# Substitutions in a nanobody designed against excinuclease ABC subunit C

The target was excinuclease ABC subunit C from a Verrucomicrobiota bacterium.

Target sequence, possibly a single domain: MRYNCRRAEYCYVYVLRSQADHPFYVGLTRDLPTRLQAHNDGRANSTKKRRPFELVYWEGCRNKSDAAQRERYLKTAWGKRYIKNRLRCYLTG

Starting nanobody, numbered sequentially along the chain: QVQLVESGGGLVQAEGSLRLSCLVSGDSIYGYPVGWYRQAPGKQREFVARILLPPFINYADSVRGRFTISKDNSKKTLYLQMGSLQPEDTAVYYCRLSSRGSYWGQGTQVTVSS

Backbone model:
């Protein structure tokens, strides 16, 4: 029996919208379902008072450094303006 | 009020198959993690499978390749297709929604006989 090595890992830069207060939260993970569940279960101090969160945008990168640079950008005011414009129809709909 | 109702459990022979369903009412399952857990007698509840979106699915190692999680957003229903069942899969299976908090169903019994 042969187990292939771990599947190729993407790093995900993700954007959540708080259903409590509506600002974006930007994060980075290799395991998006587990990470979102942790946020909504109140297991992340930075977000537990703003629950629940809905996933509204994500990007996948094969390289961790590329994903980290993108996460840093999306956390800035410029990056959040980019996301707001990117999701205009969702946010106004 | 959010409610989760499991169905589809039963008695099945080893190597058999079952499909579990979980009907979710009172909330959307879109954009939130939903999944299955199970609890065998005398053991702690353990993770089985979780889906957020089709490319974002987790399985426990013990069920990978034998179980398939899916959902139908229009029917607000989560599914677990269980194949190649073994006696070790005997447990009460629970669905879980992770939105404003953890919501659990009442559970459905799956019993796999030799």
């Amino acid at each position: 029996m042969r187990y292939n090595c771990r599947r190729a890992e993407y790093c995900y830069v993700y954007v959540l919208r708080s259903q409590a207060d509506h600002p974006f939260y930007v994060g980075l993970t290799r395991d998006l379902p587990t990470r979102l569940q942790a946020h909504n279960d109140g297991r992340a101090n930075s977000t537990k008072k703003r629950r629940p969160f809905e996933l509204v945008y994500w990007e996948g990168c094969r390289n961790k450094s590329d994903a980290a640079q993108r996460e840093r950008y999306l956390k800035t005011a410029w990056g959040k303006r980019y996301i707001k414009n990117r999701l205009r129809c969702y946010l106004t709909g | 009020q959010v409610q989760l109702v499991e169905s589809g459990g039963g008695l099945v022979q080893a190597e058999g198959s079952l499909r579990l369903s979980c009907l979710v009412s009172g909330d959307s399952i879109y954009g939130y993690p939903v999944g299955w857990y199970r609890q065998a007698p005398g053991k702690q509840r353990e993770f089985v499978a979780r889906i957020l979106l089709p490319p974002f699915i987790n399985y426990a190692d013990s069920v990978r390749g034998r179980f398939t999680i899916s959902k139908d957003n229009s029917k607000k229903t989560l599914y677990l297709q269980m194949g190649s069942l073994q006696p070790e899969d005997t447990a009460v299976y629970y669905c879980r929604l992770s939105s404003r908090g953890s919501y659990w169903g009442q559970g459905t019994q799956v019993t796999v006989s030799s």

All structures and binding effects were computed rather than measured, and may be mistaken.

## P33V

The first variant carried P33V in the binder's CDR1, where the proline had rested against L36 and Q37 of a target helix. The substitution was predicted to stabilize the complex, and this variant became the running best.

Valine kept both contacts and also reached the target's own P33, so its branched side chain probably covered the helix more fully. In CDR3, binder G101 formed a main-chain hydrogen bond with target N40, while binder S98 lost its bond to that residue.

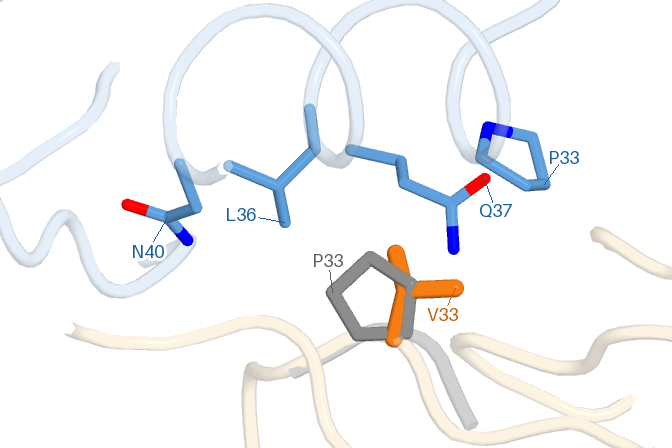
P33V beside target P33, L36, Q37 and N40, with the old side chain in gray, the new one in orange and target residues in blue. The close-ups each come from a single predicted structure, whose polar contacts are dashed; some don't hold up in repeat predictions, and the text doesn't count them.

## R50E and L52I

R50E and L52I both lay in CDR2. Binder R50 had lain across target P33 and Q37, hydrogen-bonding to T34 and Q37, while binder L52 sat against target L32, P33, L36 and L55. Computed binding fell sharply, and both were dropped.

The variant could not be placed reliably on the target. Glutamate lacks arginine's reach and hydrogen-bond donors, and isoleucine branches closer to the backbone than leucine, so either could have spoiled the fit.

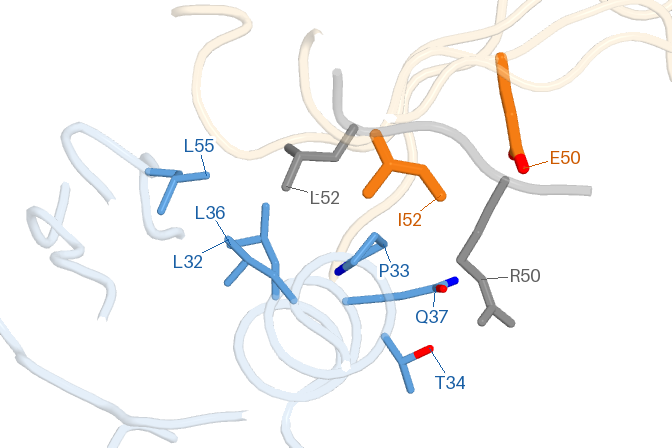
L52I and R50E with target L32, P33, T34, L36, Q37 and L55.

## V33P and N58Q

V33P restored proline where valine had touched target P33, L36 and Q37. N58Q lengthened a CDR2 side chain that had hydrogen-bonded to target D31 and T34 and leaned on P33. The pair was predicted to be very harmful, and the running best stood.

No dependable binding geometry emerged. Proline had already been the poorer choice, and glutamine may also have carried the amide beyond its partners, although its share was not isolated.

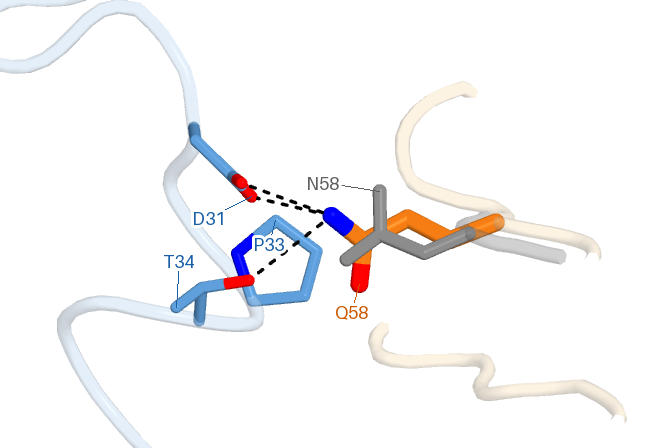
N58Q near target D31, P33 and T34.

## Y30E

Y30E put an acid in place of a CDR1 tyrosine that only grazed target E54. It was predicted to destabilize the complex greatly and was not kept.

The nanobody's position on the target became uncertain. The tyrosine's marginal contact did not explain so large an effect.

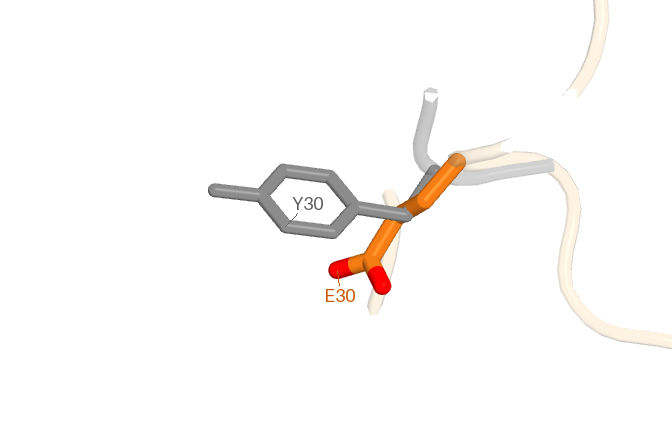
Y30E laid onto the earlier design's pose, with no target residue close enough to draw.

## Y32K and S102G

This variant combined Y32K in CDR1 with S102G in CDR3. The tyrosine had lain against target P52, F53 and E54, and the serine had hydrogen-bonded to target D41. Computed binding rose substantially, and both joined P33V in the running best.

Binder K32 hydrogen-bonded to Q19 in a target loop, while G102 only brushed target D41. Binder S98 moved its hydrogen bond with target Q37 to that residue's backbone. A long, flexible donor may have suited this polar edge better than a ring, but the glycine could also have helped by letting CDR3 settle differently.

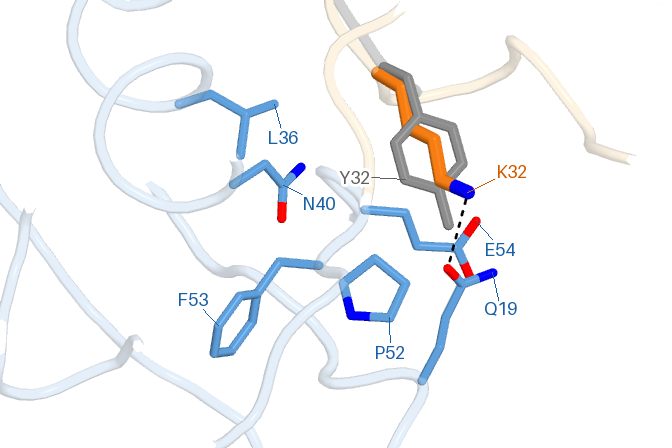
Y32K among target Q19, L36, N40, P52, F53 and E54.

## K32N and S98K

K32N shortened the side chain that reached target Q19. S98K replaced a CDR3 serine tucked against target Q37 and hydrogen-bonded to its backbone and to D41. Together they were predicted to destabilize the complex severely, and neither was retained.

There was no trustworthy bound structure to inspect. Asparagine may have fallen short of Q19, or lysine may have been too long for the serine's niche despite the nearby acid.

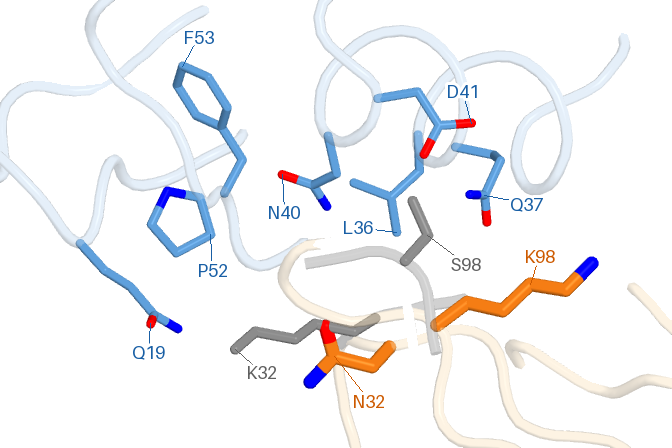
S98K and K32N with target Q19, Q37, N40, D41 and their neighbors.

## Y30E alongside K32 and G102

Y30E was tried again, now in a binder carrying K32 and G102, where the tyrosine still just skimmed target E54. This time it was predicted to be harmless, though without benefit, and the running best kept Y30.

Glutamate made the same glancing contact. The contrast with the earlier attempt suggested that the effect depended on the surrounding binder sequence, in a way the contacts did not reveal.

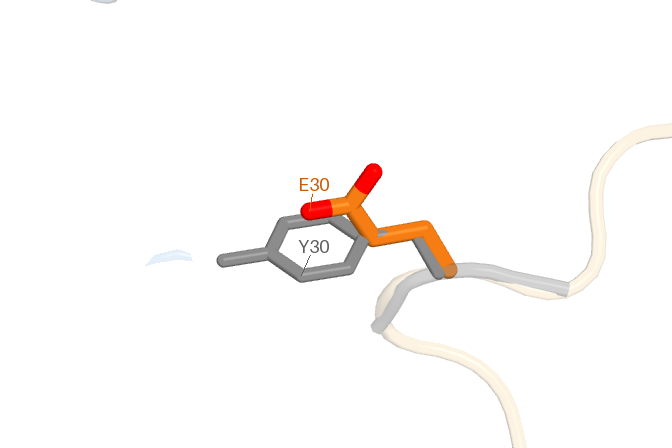
Y30E, with no target residue near enough to be shown.

## K32Y and P54S

K32Y returned tyrosine to the position hydrogen-bonded to target Q19, and P54S replaced a CDR2 proline that had no consistent target contact. Computed binding went down, so both were left behind.

The tyrosine lay against target F53 and E54 without the Q19 bond, and the serine found no regular partner. That fitted a preference for lysine at binder position 32, though losing the proline might also have loosened CDR2.

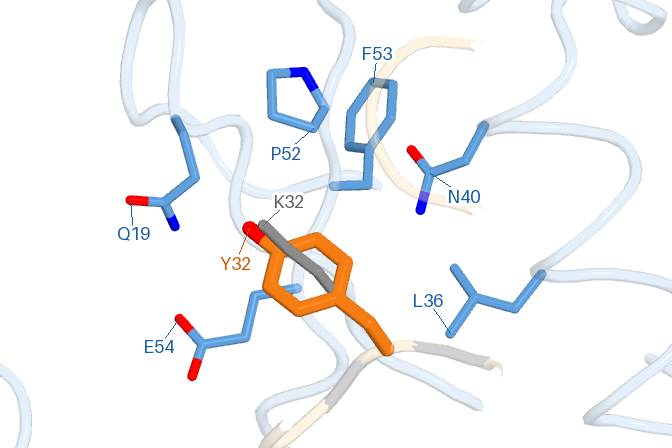
K32Y beside target Q19, L36, N40, P52, F53 and E54.

## R96A and S98D

R96A and S98D changed CDR3 where it faced target D41. The arginine had formed a salt bridge with that acid, and the serine had hydrogen-bonded to it and to the backbone of target Q37. The predicted harm was large, and the variant was discarded.

Alanine made no lasting contact, and aspartate lay against target N40. Binder R50 gained a salt bridge with target D31, but binder Y37 lost its hydrogen bond to target Q37. Binder R100 traded its bond to target R51 for one to D41 and approached the like-charged R43. Removing a positive charge and adding a negative one beside D41 probably drove this rearrangement.

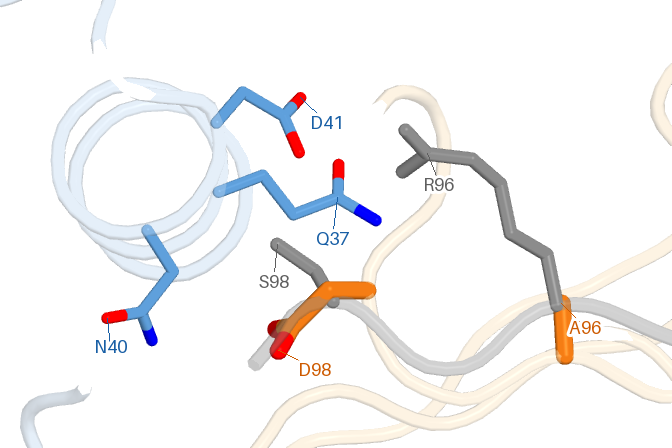
S98D and R96A with target Q37, N40 and D41.

## G31R and V33N

In CDR1, G31R replaced a glycine whose backbone hydrogen-bonded to that of target L55, and V33N replaced the valine on target P33, L36 and Q37. Computed binding dropped steeply, leaving the running best unchanged.

The modelled complex was too uncertain to show new contacts. Arginine may have obstructed the close approach of the backbones, and asparagine would have put a polar amide on a largely nonpolar surface.

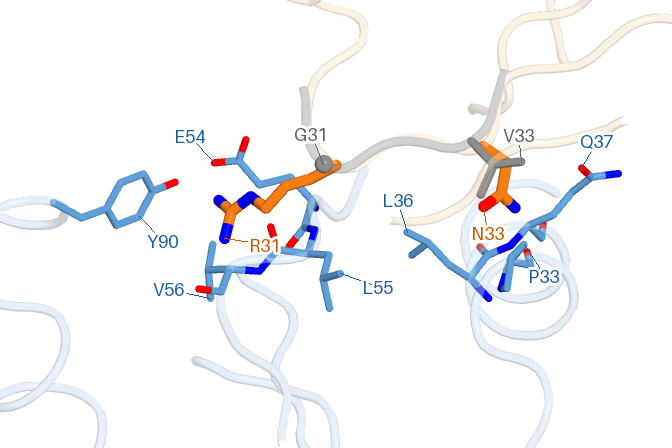
G31R and V33N laid onto the earlier design's pose, with target P33, L36, Q37, E54, L55, V56 and Y90.

## G31H and R100E

G31H altered the same glycine opposite target L55. R100E reversed the charge of a CDR3 arginine that had lain along target R51 and hydrogen-bonded to its backbone. The pair was predicted to destabilize the complex and was not adopted.

Histidine only brushed target L36 and L55, without the main-chain bond, and glutamate rested on target P52. Binder K32 also lost target Q19, and binder S98 lost its bond to the Q37 backbone. A side chain at position 31 plausibly displaced CDR1, although glutamate's inability to donate a hydrogen bond may have mattered too.

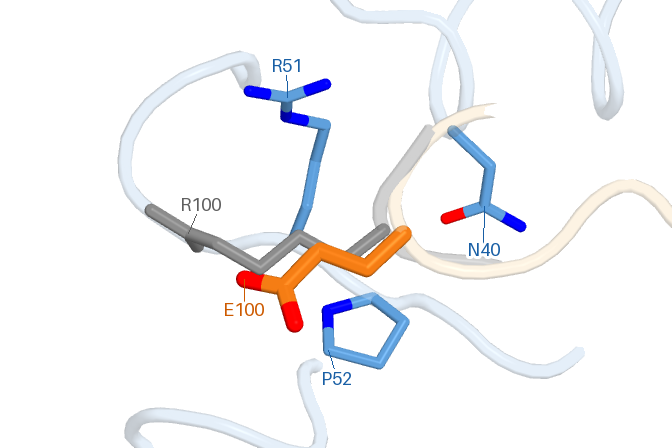
R100E near target N40, R51 and P52.

## F56Y

F56Y added a hydroxyl to the CDR2 ring nestled among target Y12, L32, P33 and W58. It was predicted to be harmful, and phenylalanine stayed.

Tyrosine kept all those neighbors and even hydrogen-bonded to W58, so the contacts alone did not account for the loss. Perhaps the longer side chain fitted less comfortably, or the new bond failed to repay the cost of stripping water from the hydroxyl.

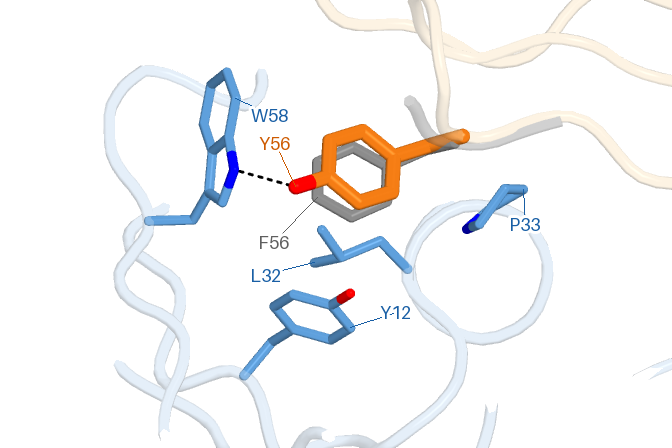
F56Y among target Y12, L32, P33 and W58.

## V33I

V33I enlarged the binder valine that sat on target P33, L36 and Q37. Computed binding declined, and the running best retained valine.

Isoleucine touched the same residues, but binder L52 lost contact with target P33. The extra carbon probably crowded its neighbor in a space that valine already filled.

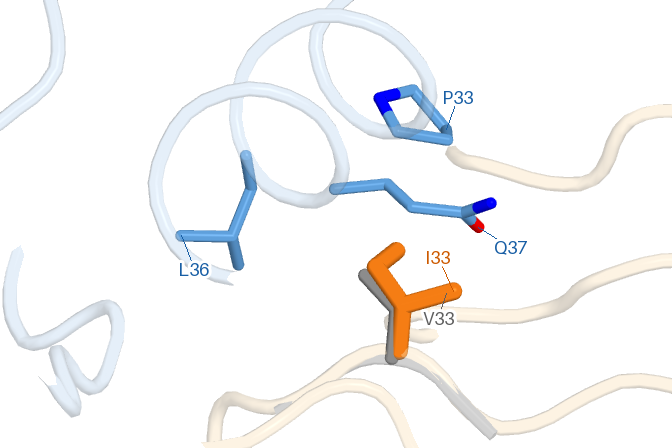
V33I against target P33, L36 and Q37.

## S98N and R100K

S98N and R100K exchanged CDR3 residues that had hydrogen-bonded to the target, the serine to D41 and the Q37 backbone, the arginine to the R51 backbone. Computed binding was essentially unchanged, and neither was carried forward.

Asparagine still touched target Q37 and bonded to D41, and lysine lay along target R51 and P52. The bonds to the target backbone disappeared, suggesting that they were dispensable or offset by new packing, such as that of binder K32 on target E54.

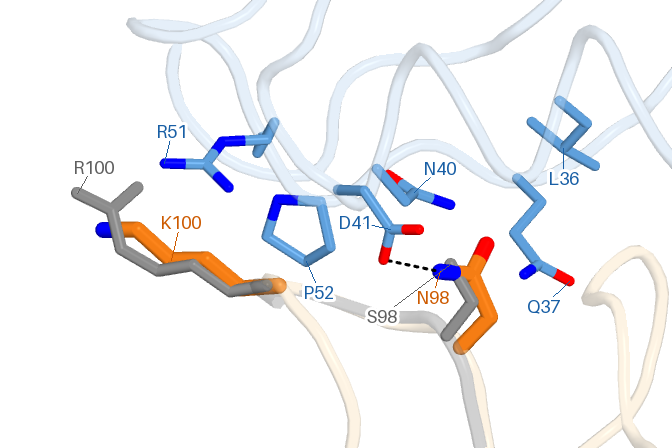
S98N and R100K with target L36, Q37, N40, D41, R51 and P52.

## L52W and G102L

L52W and G102L both added bulk. The CDR2 leucine had occupied the patch formed by target L32, P33, L36 and L55, while the CDR3 glycine scarcely reached target D41. The variant was predicted to be strongly destabilizing and was rejected.

No convincing docked arrangement was found. Tryptophan was plausibly too large for the patch, but leucine at position 102 could also have distorted CDR3.

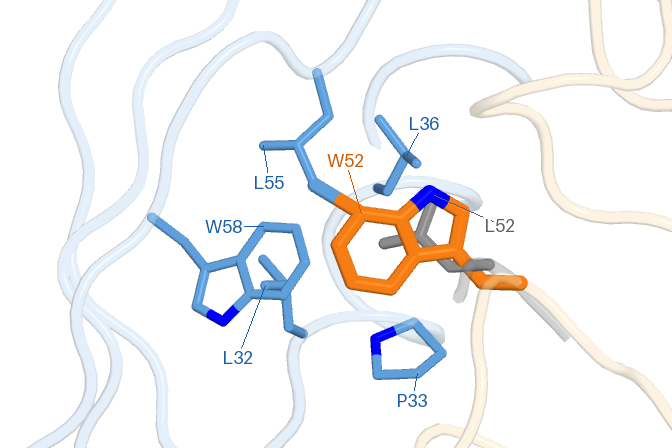
L52W with target L32, P33, L36, L55 and W58.

## L53T and F56H

L53T and F56H made CDR2 more polar. The leucine had lightly touched target L55 and W58, and the phenylalanine had sat among target Y12, L32, P33 and W58. The pair was predicted to be helpful, and both entered the running best.

Each new residue kept its predecessor's contacts. In addition, binder P55 settled against target W58, and binder R100 reached target P52. The smaller ring may have let the loop sit closer, or threonine may have better suited a peripheral position. Neither substitution was tested alone.

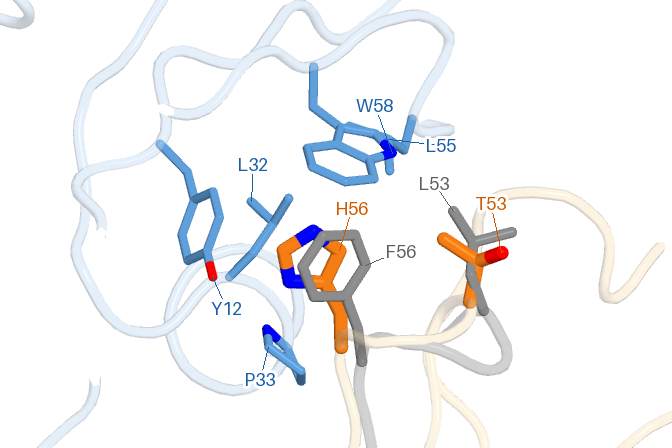
F56H and L53T beside target Y12, L32, P33, L55 and W58.

## The design with Y32K, P33V, L53T, F56H and S102G

The best design overall carried these five substitutions. Its computed binding was far better than that of the starting nanobody, and its interface was predicted with confidence.

Final sequence: QVQLVESGGGLVQAEGSLRLSCLVSGDSIYGKVVGWYRQAPGKQREFVARILTPPHINYADSVRGRFTISKDNSKKTLYLQMGSLQPEDTAVYYCRLSSRGGYWGQGTQVTVSS

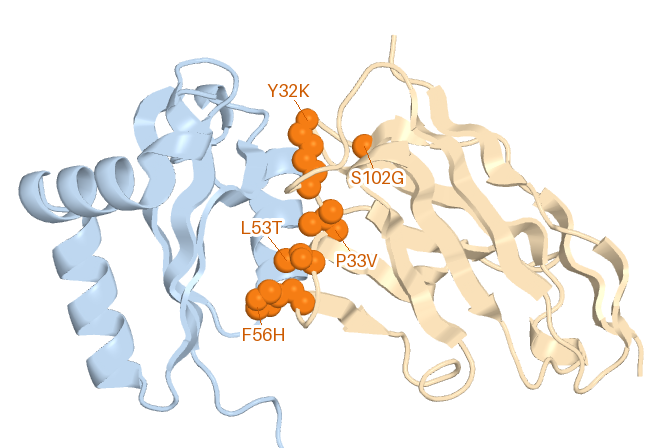
The whole final complex, with the target in pale blue, the binder in pale orange and side chains that differ from the start as orange spheres.

## What the predictions favored against this target

The predictions favored closely sized nonpolar side chains over target L32, P33, L36 and L55. Valine at binder position 33 outperformed proline and isoleucine, with leucine beside it at 52. Position 56 suited a compact ring against target Y12 and W58: phenylalanine did better than tyrosine, and histidine did better still when paired with T53.

Polar contacts surrounded that core. Binder Y37 and R50 hydrogen-bonded to target Q37, and binder N58 to target D31 and T34. Target D41 was met by a positive charge at binder position 96 and a small, neutral donor at 98. Long, basic side chains at 32 and 100 reached target Q19 and R51 respectively, and binder glycines 31 and 101 paired with the target backbone at L55 and N40. None of these binder positions was changed alone, so their individual importance remained an inference.

The predictions argued against extra length at 33 or 56, even when it added a hydrogen bond. Paired substitutions suggested also avoiding bulk at 31 and 52, a polar residue at 33, an acid at 50, a charge at 98 and loss of the salt bridge from 96.